# Side-chain replacements in a minibinder against Cas2

The target was the CRISPR-associated endoribonuclease Cas2 from the Patescibacteria group.

Target sequence: MALGLAAHSPRRRRRVFKNIPLEFNKIDRRVLQRIIREFHRDRLVDFKEDGDNGVRIILTEQGVKKALRYNIDAIFIEEPKKWDGKWRIVVFDIPEKMKKAREALRDKLRKLGFYQLQKSVFVFPFACHDEINFIVEFFELRSNVRIMTVLDITNEAELKLHFGLS

Starting binder: SINVEIVAIAPDNDFLFRQKLQEQKELAIKLLRNGFPVKLRLIVKNPEKRAEREAMHEETKREVEEAVQ

All structures and binding changes here were predicted by computation, not observed in experiments.

## Step 1: I2L, I6Y and F15H

Modeling suggested that I2L, I6Y and F15H together loosened binding relative to the starting design, which remained the incumbent. The binder's loop residue Ile2 had rested on target Arg29, Leu32 and Val55, its strand residue Ile6 on target Leu59, and its helix residue Phe15 on target Glu137 and Phe138. The variant could not be placed reliably, and no one replacement could be blamed.

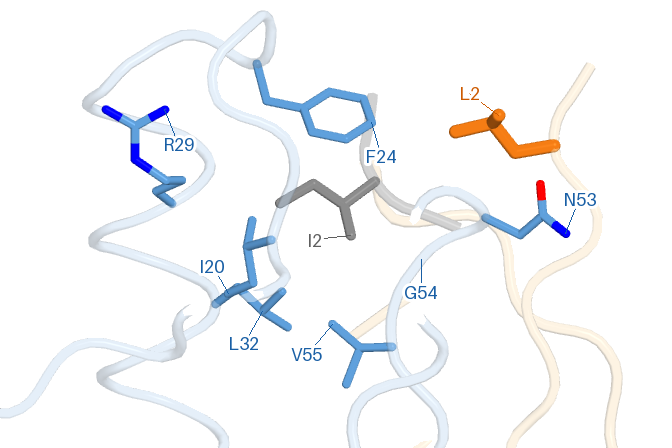
I2L overlaid on the earlier pose near target Arg29, Leu32 and Val55, with the old side chain gray, the new one orange and target residues blue. In every panel, a dashed line is a polar contact in that particular model; some don't hold up in repeat predictions, and the text doesn't count them.

## Step 2: L27R

The binder carrying L27R was predicted to underperform the incumbent and was dropped. Leu27, in the binder's first helix, had packed against target Phe39 and Ile57. No dependable pose emerged with arginine, probably because a charged group is costly to bury on such a greasy patch.

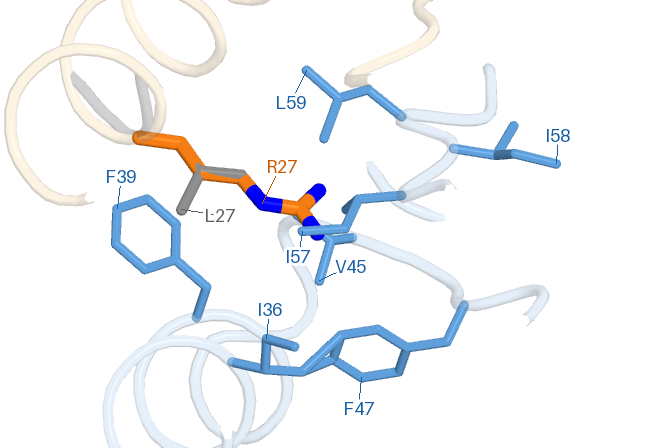
L27R overlaid on the earlier pose near target Phe39 and Ile57.

## Step 3: E23Q

For E23Q, the predicted change in binding was an increase, making this the new incumbent. Glu23, in the binder's first helix, had only grazed target Phe39, Leu44, Leu59 and Val64, whereas glutamine settled against Leu44 and Val64. Removing a charge beside nonpolar residues plausibly helped.

The surroundings shifted too. Binder Phe15 gained target Phe134, binder Pro11 left target Glu61, and binder Ile9 and Lys20 lost hydrogen bonds to the target backbone at Leu59 and Thr60, respectively.

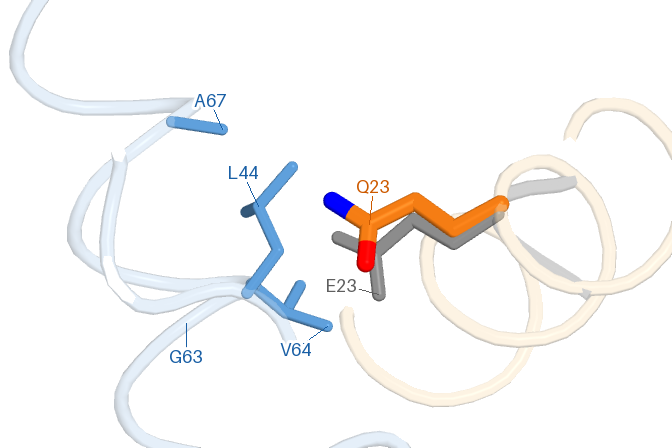
E23Q near target Leu44 and Val64, with the old binder overlaid on the new pose.

## Step 4: E5R and G35L

The binder was changed by E5R and G35L. What followed was a large predicted impairment, and neither was kept. Binder Glu5 had paired its strand backbone with target Val55 and Ile57 and formed a salt bridge with target Arg56, while the binder's loop residue Gly35 had no lasting contact. Arginine would turn that attraction into repulsion, and leucine might strain the loop, but the paired test gave no trustworthy pose and could not separate the two.

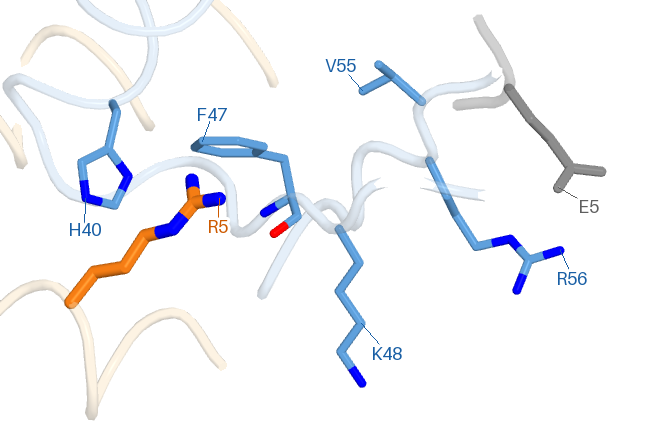
E5R overlaid on the earlier pose near target Val55 and Arg56.

## Step 5: L16Q

Within the binder, L16Q sharply decreased predicted affinity and was discarded. Leu16, in the first helix, had lain against target Lys65 and Phe134. Glutamine left the pose uncertain, suggesting that a polar amide could not stand in for hydrocarbon here.

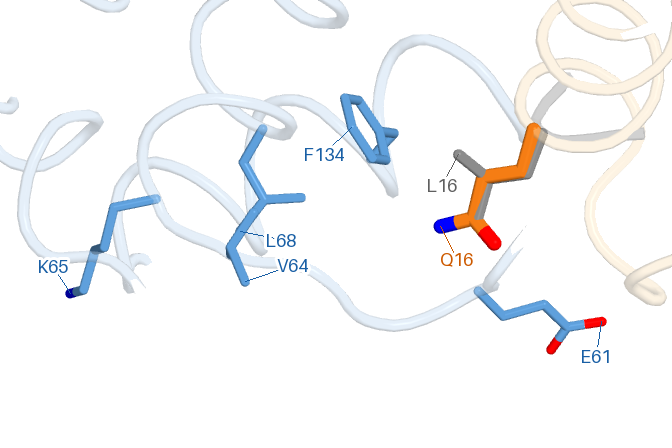
L16Q near target Val64, Lys65, Leu68 and Phe134.

## Step 6: F15R

F15R: a far worse binder by prediction, so the incumbent stayed. Binder Phe15 by now sat among target Leu68, Ile75, Asp130, Glu131 and Phe134. The two acids might seem to invite arginine, but no convincing complex formed. The site's nonpolar residues probably mattered more.

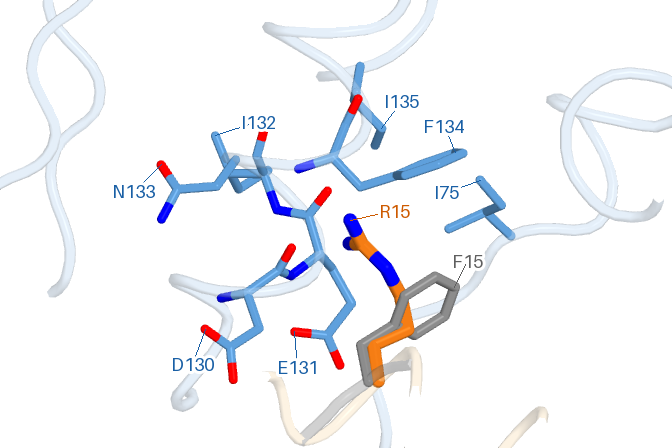
F15R overlaid on the earlier pose near target Ile75, Asp130, Glu131 and Phe134.

## Step 7: I6W

The modeling suggested that I6W loosened binding greatly against the incumbent, and it was set aside. Binder Ile6 had touched target Leu59 from the strand that paired with the target. Tryptophan gave no reliable pose. A large ring may have crowded that pairing, which would also fit the tyrosine variant in step 1.

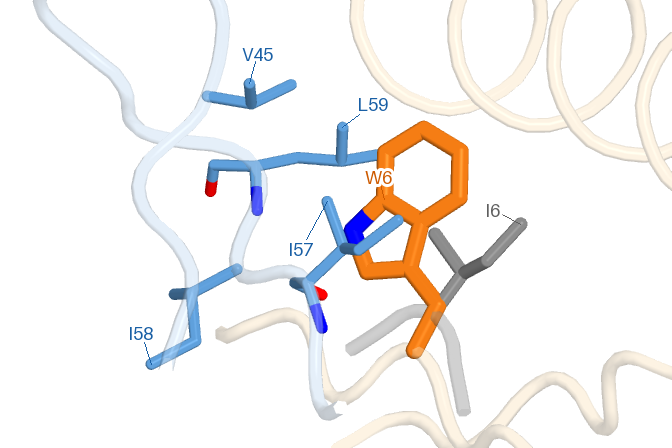
I6W overlaid on the earlier pose near target Ile57 and Leu59.

## Step 8: E26I

With E26I, the binder was expected to bind less well than the incumbent, so glutamate stayed. Glu26, in the binder's first helix, had only brushed target Phe39, while isoleucine packed against it. That looked favorable, so the contacts did not explain the loss.

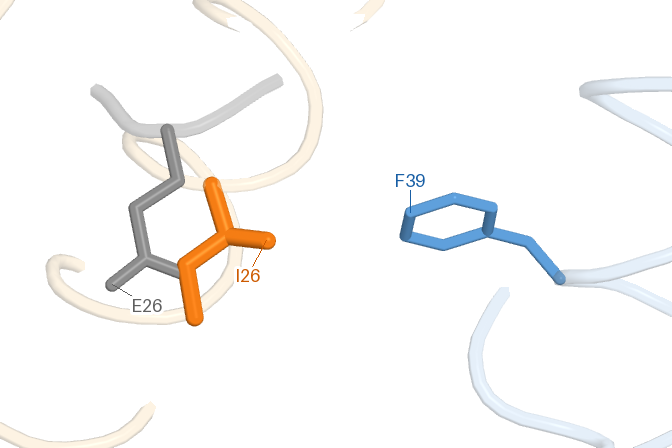
E26I beside target Phe39.

## Step 9: D14G and L16V

The computed effect of D14G with L16V was stronger binding, and both entered the incumbent. Binder Asp14 had made a backbone hydrogen bond to target Asp130 while holding a like charge close to it. Glycine kept the bond without the repulsion. Binder Val16 retained target Phe134 and traded Lys65 for Val64.

Elsewhere, binder Pro11 and Glu26 gained target Glu61 and Phe39, respectively, and binder Gln23 lost target Val64. Charge relief or a better fit could each have accounted for the gain.

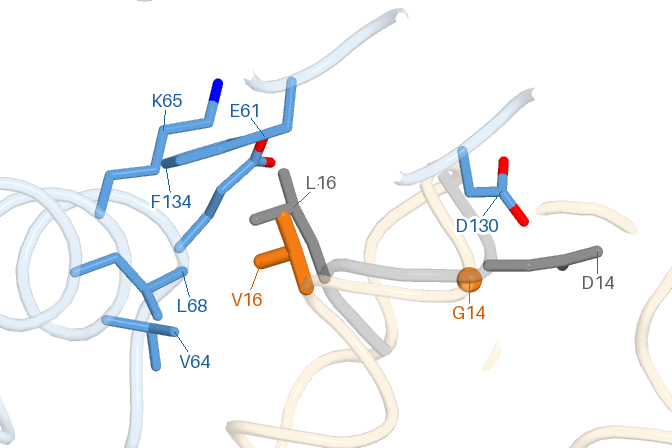
L16V and D14G near target Val64, Asp130 and Phe134.

## Step 10: F15L

The binder next received F15L. Predicted binding was enhanced, and the replacement was carried forward. Leucine kept the ring's contacts with target Leu68, Ile75, Glu131 and Phe134, giving up only Asp130. Binder Gln19 and Gln23 both reached target Val64, although binder Ile2 and Glu26 lost contacts. A smaller nonpolar side chain may have let the helix seat better.

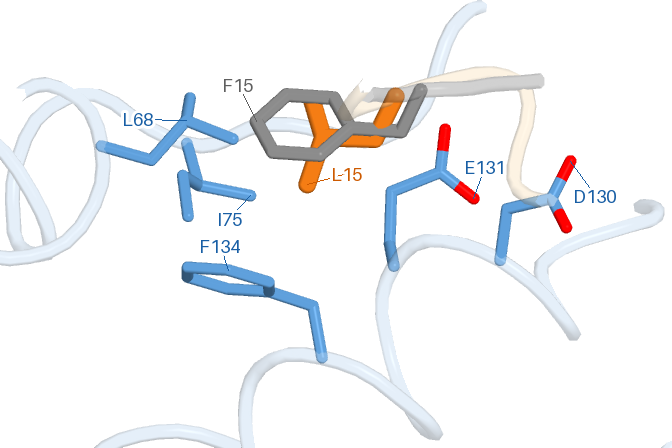
F15L among target Leu68, Ile75, Glu131 and Phe134.

## Step 11: S1Q

S1Q did not appreciably alter the binder's predicted affinity and was not adopted. At the binder's N-terminus, serine and glutamine alike only skimmed target Asn53, presumably too lightly to matter. Binder Ile2 regained target Asp28 without evident benefit.

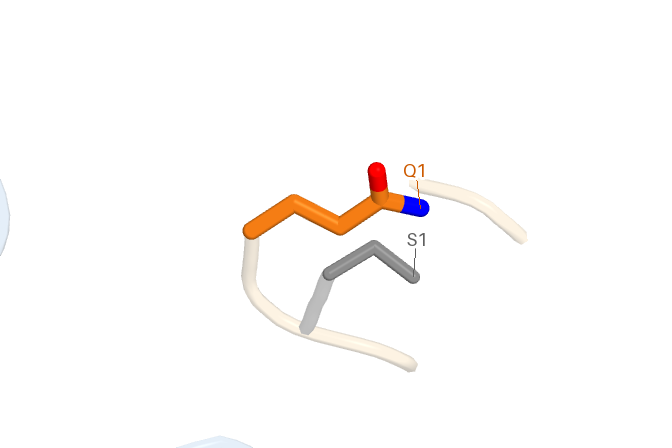
S1Q, with no target residue close enough to be drawn.

## Step 12: K20I and P47E

K20I with P47E: essentially no change in predicted binding, and the incumbent stood. Lys20, in the binder's first helix, had packed against target Leu59 and Val64, while isoleucine met Glu61 and Val64. Position 47, in the binder's second helix, made no persistent target contact with either residue. Nearby contacts shuffled, with binder Gln23 moving from target Val64 to Phe39.

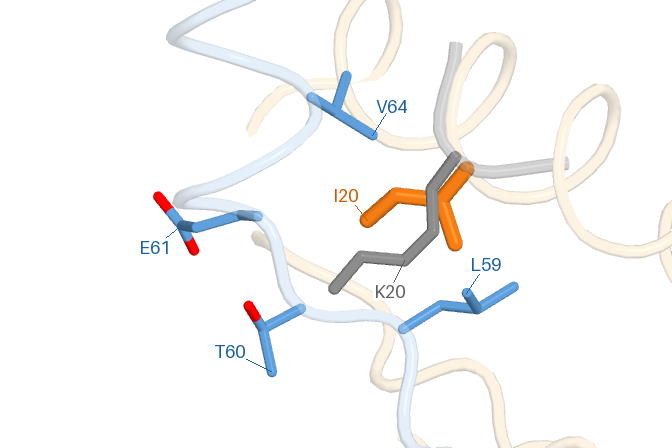
K20I near target Leu59, Glu61 and Val64.

## Step 13: V16F

The modeled complex suggested that V16F bound much more loosely than the incumbent, so valine stayed. Binder Phe16 kept valine's contacts with target Val64, Lys65 and Phe134 and even added Leu68. The contacts alone did not explain this, but the ring may have been too bulky for a site that had accepted leucine and valine.

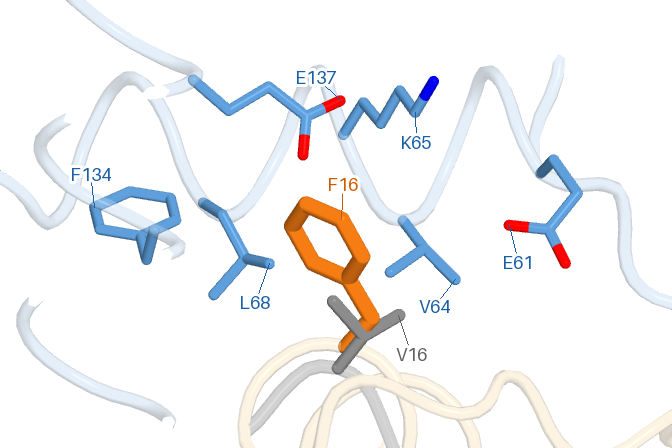
V16F near target Val64, Lys65, Leu68 and Phe134.

## Step 14: K20L

The binder carrying K20L roughly matched the incumbent in predicted binding and was not retained. Leucine touched target Leu59 and Val64, just as lysine had. As in step 12, the charge at binder position 20 seemed dispensable, perhaps because lysine's hydrocarbon stem did the packing.

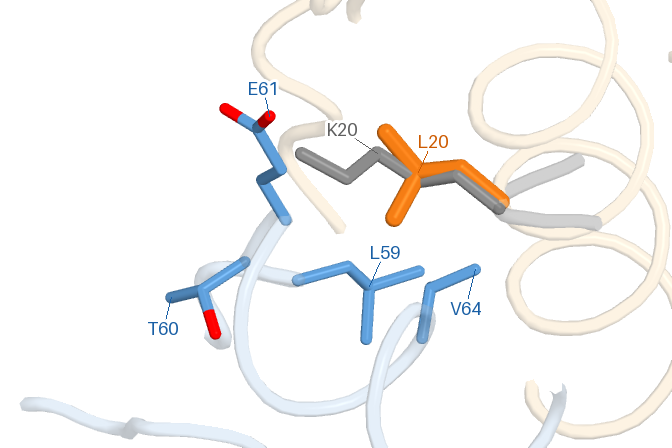
K20L near target Leu59 and Val64.

## Step 15: Q19R, L31E and F36L

For Q19R, L31E and F36L together, the predicted change was a steep decrease in binding, and all were dropped. In the binder's first helix, Gln19 had lain on target Val64, Ala67 and Leu68, and Leu31 on target Ile35. The binder's loop residue Phe36 had covered target Asp28, Val31 and Leu32. Two new charges and a lost ring could each have disturbed these mostly nonpolar contacts, but the pose was unresolved and their effects were inseparable.

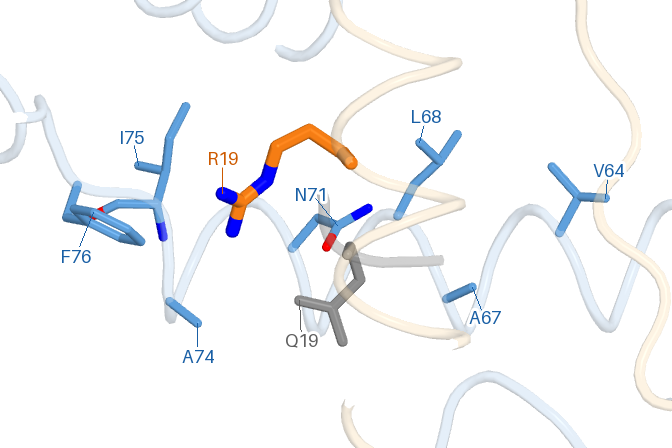
Q19R near target Val64, Ala67 and Leu68.

## Step 16: L15N

The binder was altered by L15N, and a severe predicted impairment followed, leaving the incumbent in place. Asparagine kept target Ile75 but left Leu68 and Phe134 for Tyr70 and Phe76, hydrogen bonding to Glu131 and the Phe76 backbone. Binder Asn13 and Gly14 lost their bonds to target Asp130, and binder Val16 lost target Val64. The new polar contacts apparently could not repay the loss of a hydrophobic anchor.

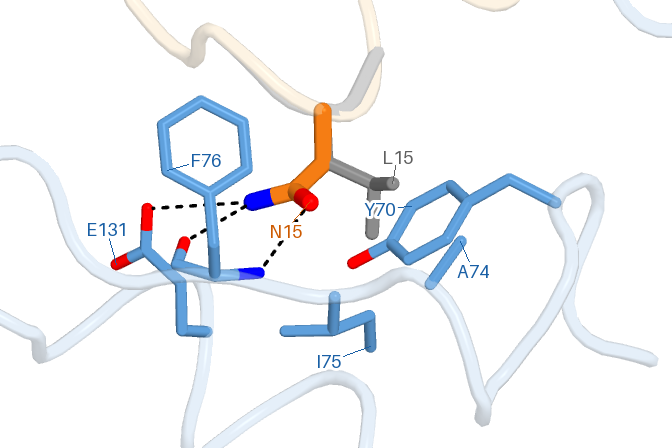
L15N near target Tyr70, Ile75, Phe76 and Glu131, with the old binder overlaid on the new pose.

## Step 17: N3P, R18K and K20M

Together, N3P, R18K and K20M increased the binder's predicted affinity and gave a new incumbent. In the binder's opening loop, Pro3 lost asparagine's backbone bond to target Asn53, kept the one to Val55 and packed against Gly54. In its first helix, Lys18 formed a salt bridge with target Glu78, where arginine had used Glu131, and Met20 kept target Leu59 and Val64. Binder Ile2 also gained target Asp28. Proline may have stiffened the loop, but no replacement was tested alone.

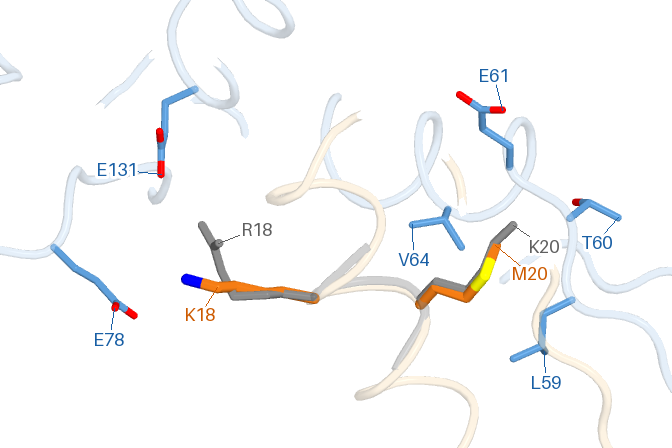
K20M and R18K near target Leu59, Val64, Glu78 and Glu131.

## Step 18: P3S and V4M

P3S with V4M: about the same predicted binding, so neither was kept. Binder Ser3 held the backbone bond to target Val55 but lost Gly54. On the binder's strand, Met4 kept target Leu32 and exchanged Ile57 for Phe24 and Val55. Binder Phe36 also reached target Phe24, while binder Ile2 lost target Asp28, Arg29 and Leu32. Gains and losses may have cancelled.

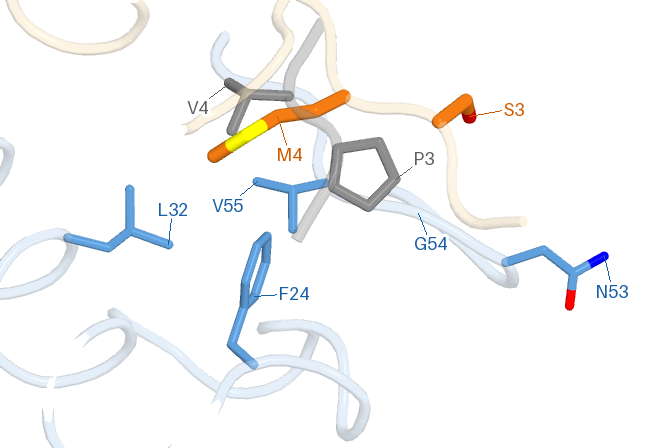
P3S and V4M near target Phe24, Leu32, Gly54 and Val55, with the old binder overlaid on the new pose.

## The final design and the target's preferences

The best design came from step 17 and carried N3P, D14G, F15L, L16V, R18K, K20M and E23Q. It had a confidently modeled interface and was predicted to bind far better than the start.

Final binder: SIPVEIVAIAPDNGLVFKQMLQQQKELAIKLLRNGFPVKLRLIVKNPEKRAEREAMHEETKREVEEAVQ

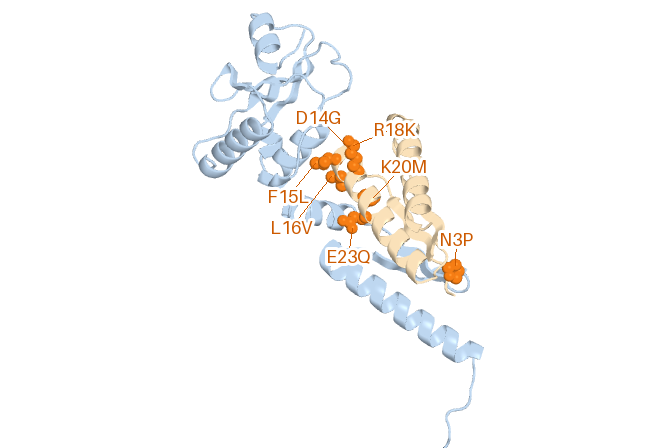
The final complex, with the target pale blue, the binder pale orange and side chains that differ from the start as orange spheres.

The predictions favored keeping the backbone pairing of binder positions 3, 5 and 7 with target Val55, Ile57 and Leu59, with a modest aliphatic residue at binder position 6. Binder Leu27 suited target Phe39 and Ile57. Binder Leu31 and Phe36 covered the target helix from Asp28 to Ile35, though neither was tested alone.

The clearest preference was for compact hydrophobic side chains at binder positions 15 and 16, facing target Val64, Leu68, Ile75 and Phe134. Neutral glutamine was favored over glutamate at binder position 23, while positions 1 and 20 were tolerant. The best model also had no acid at binder position 14 beside target Asp130, and salt bridges from binder Glu5, Lys18 and Lys30 to target Arg56, Glu78 and Glu38, respectively.

The predictions argued against polar or charged residues at binder positions 15, 16 and 27, and against large rings at 6 and 16. Extra contacts alone were no guarantee of better predicted binding.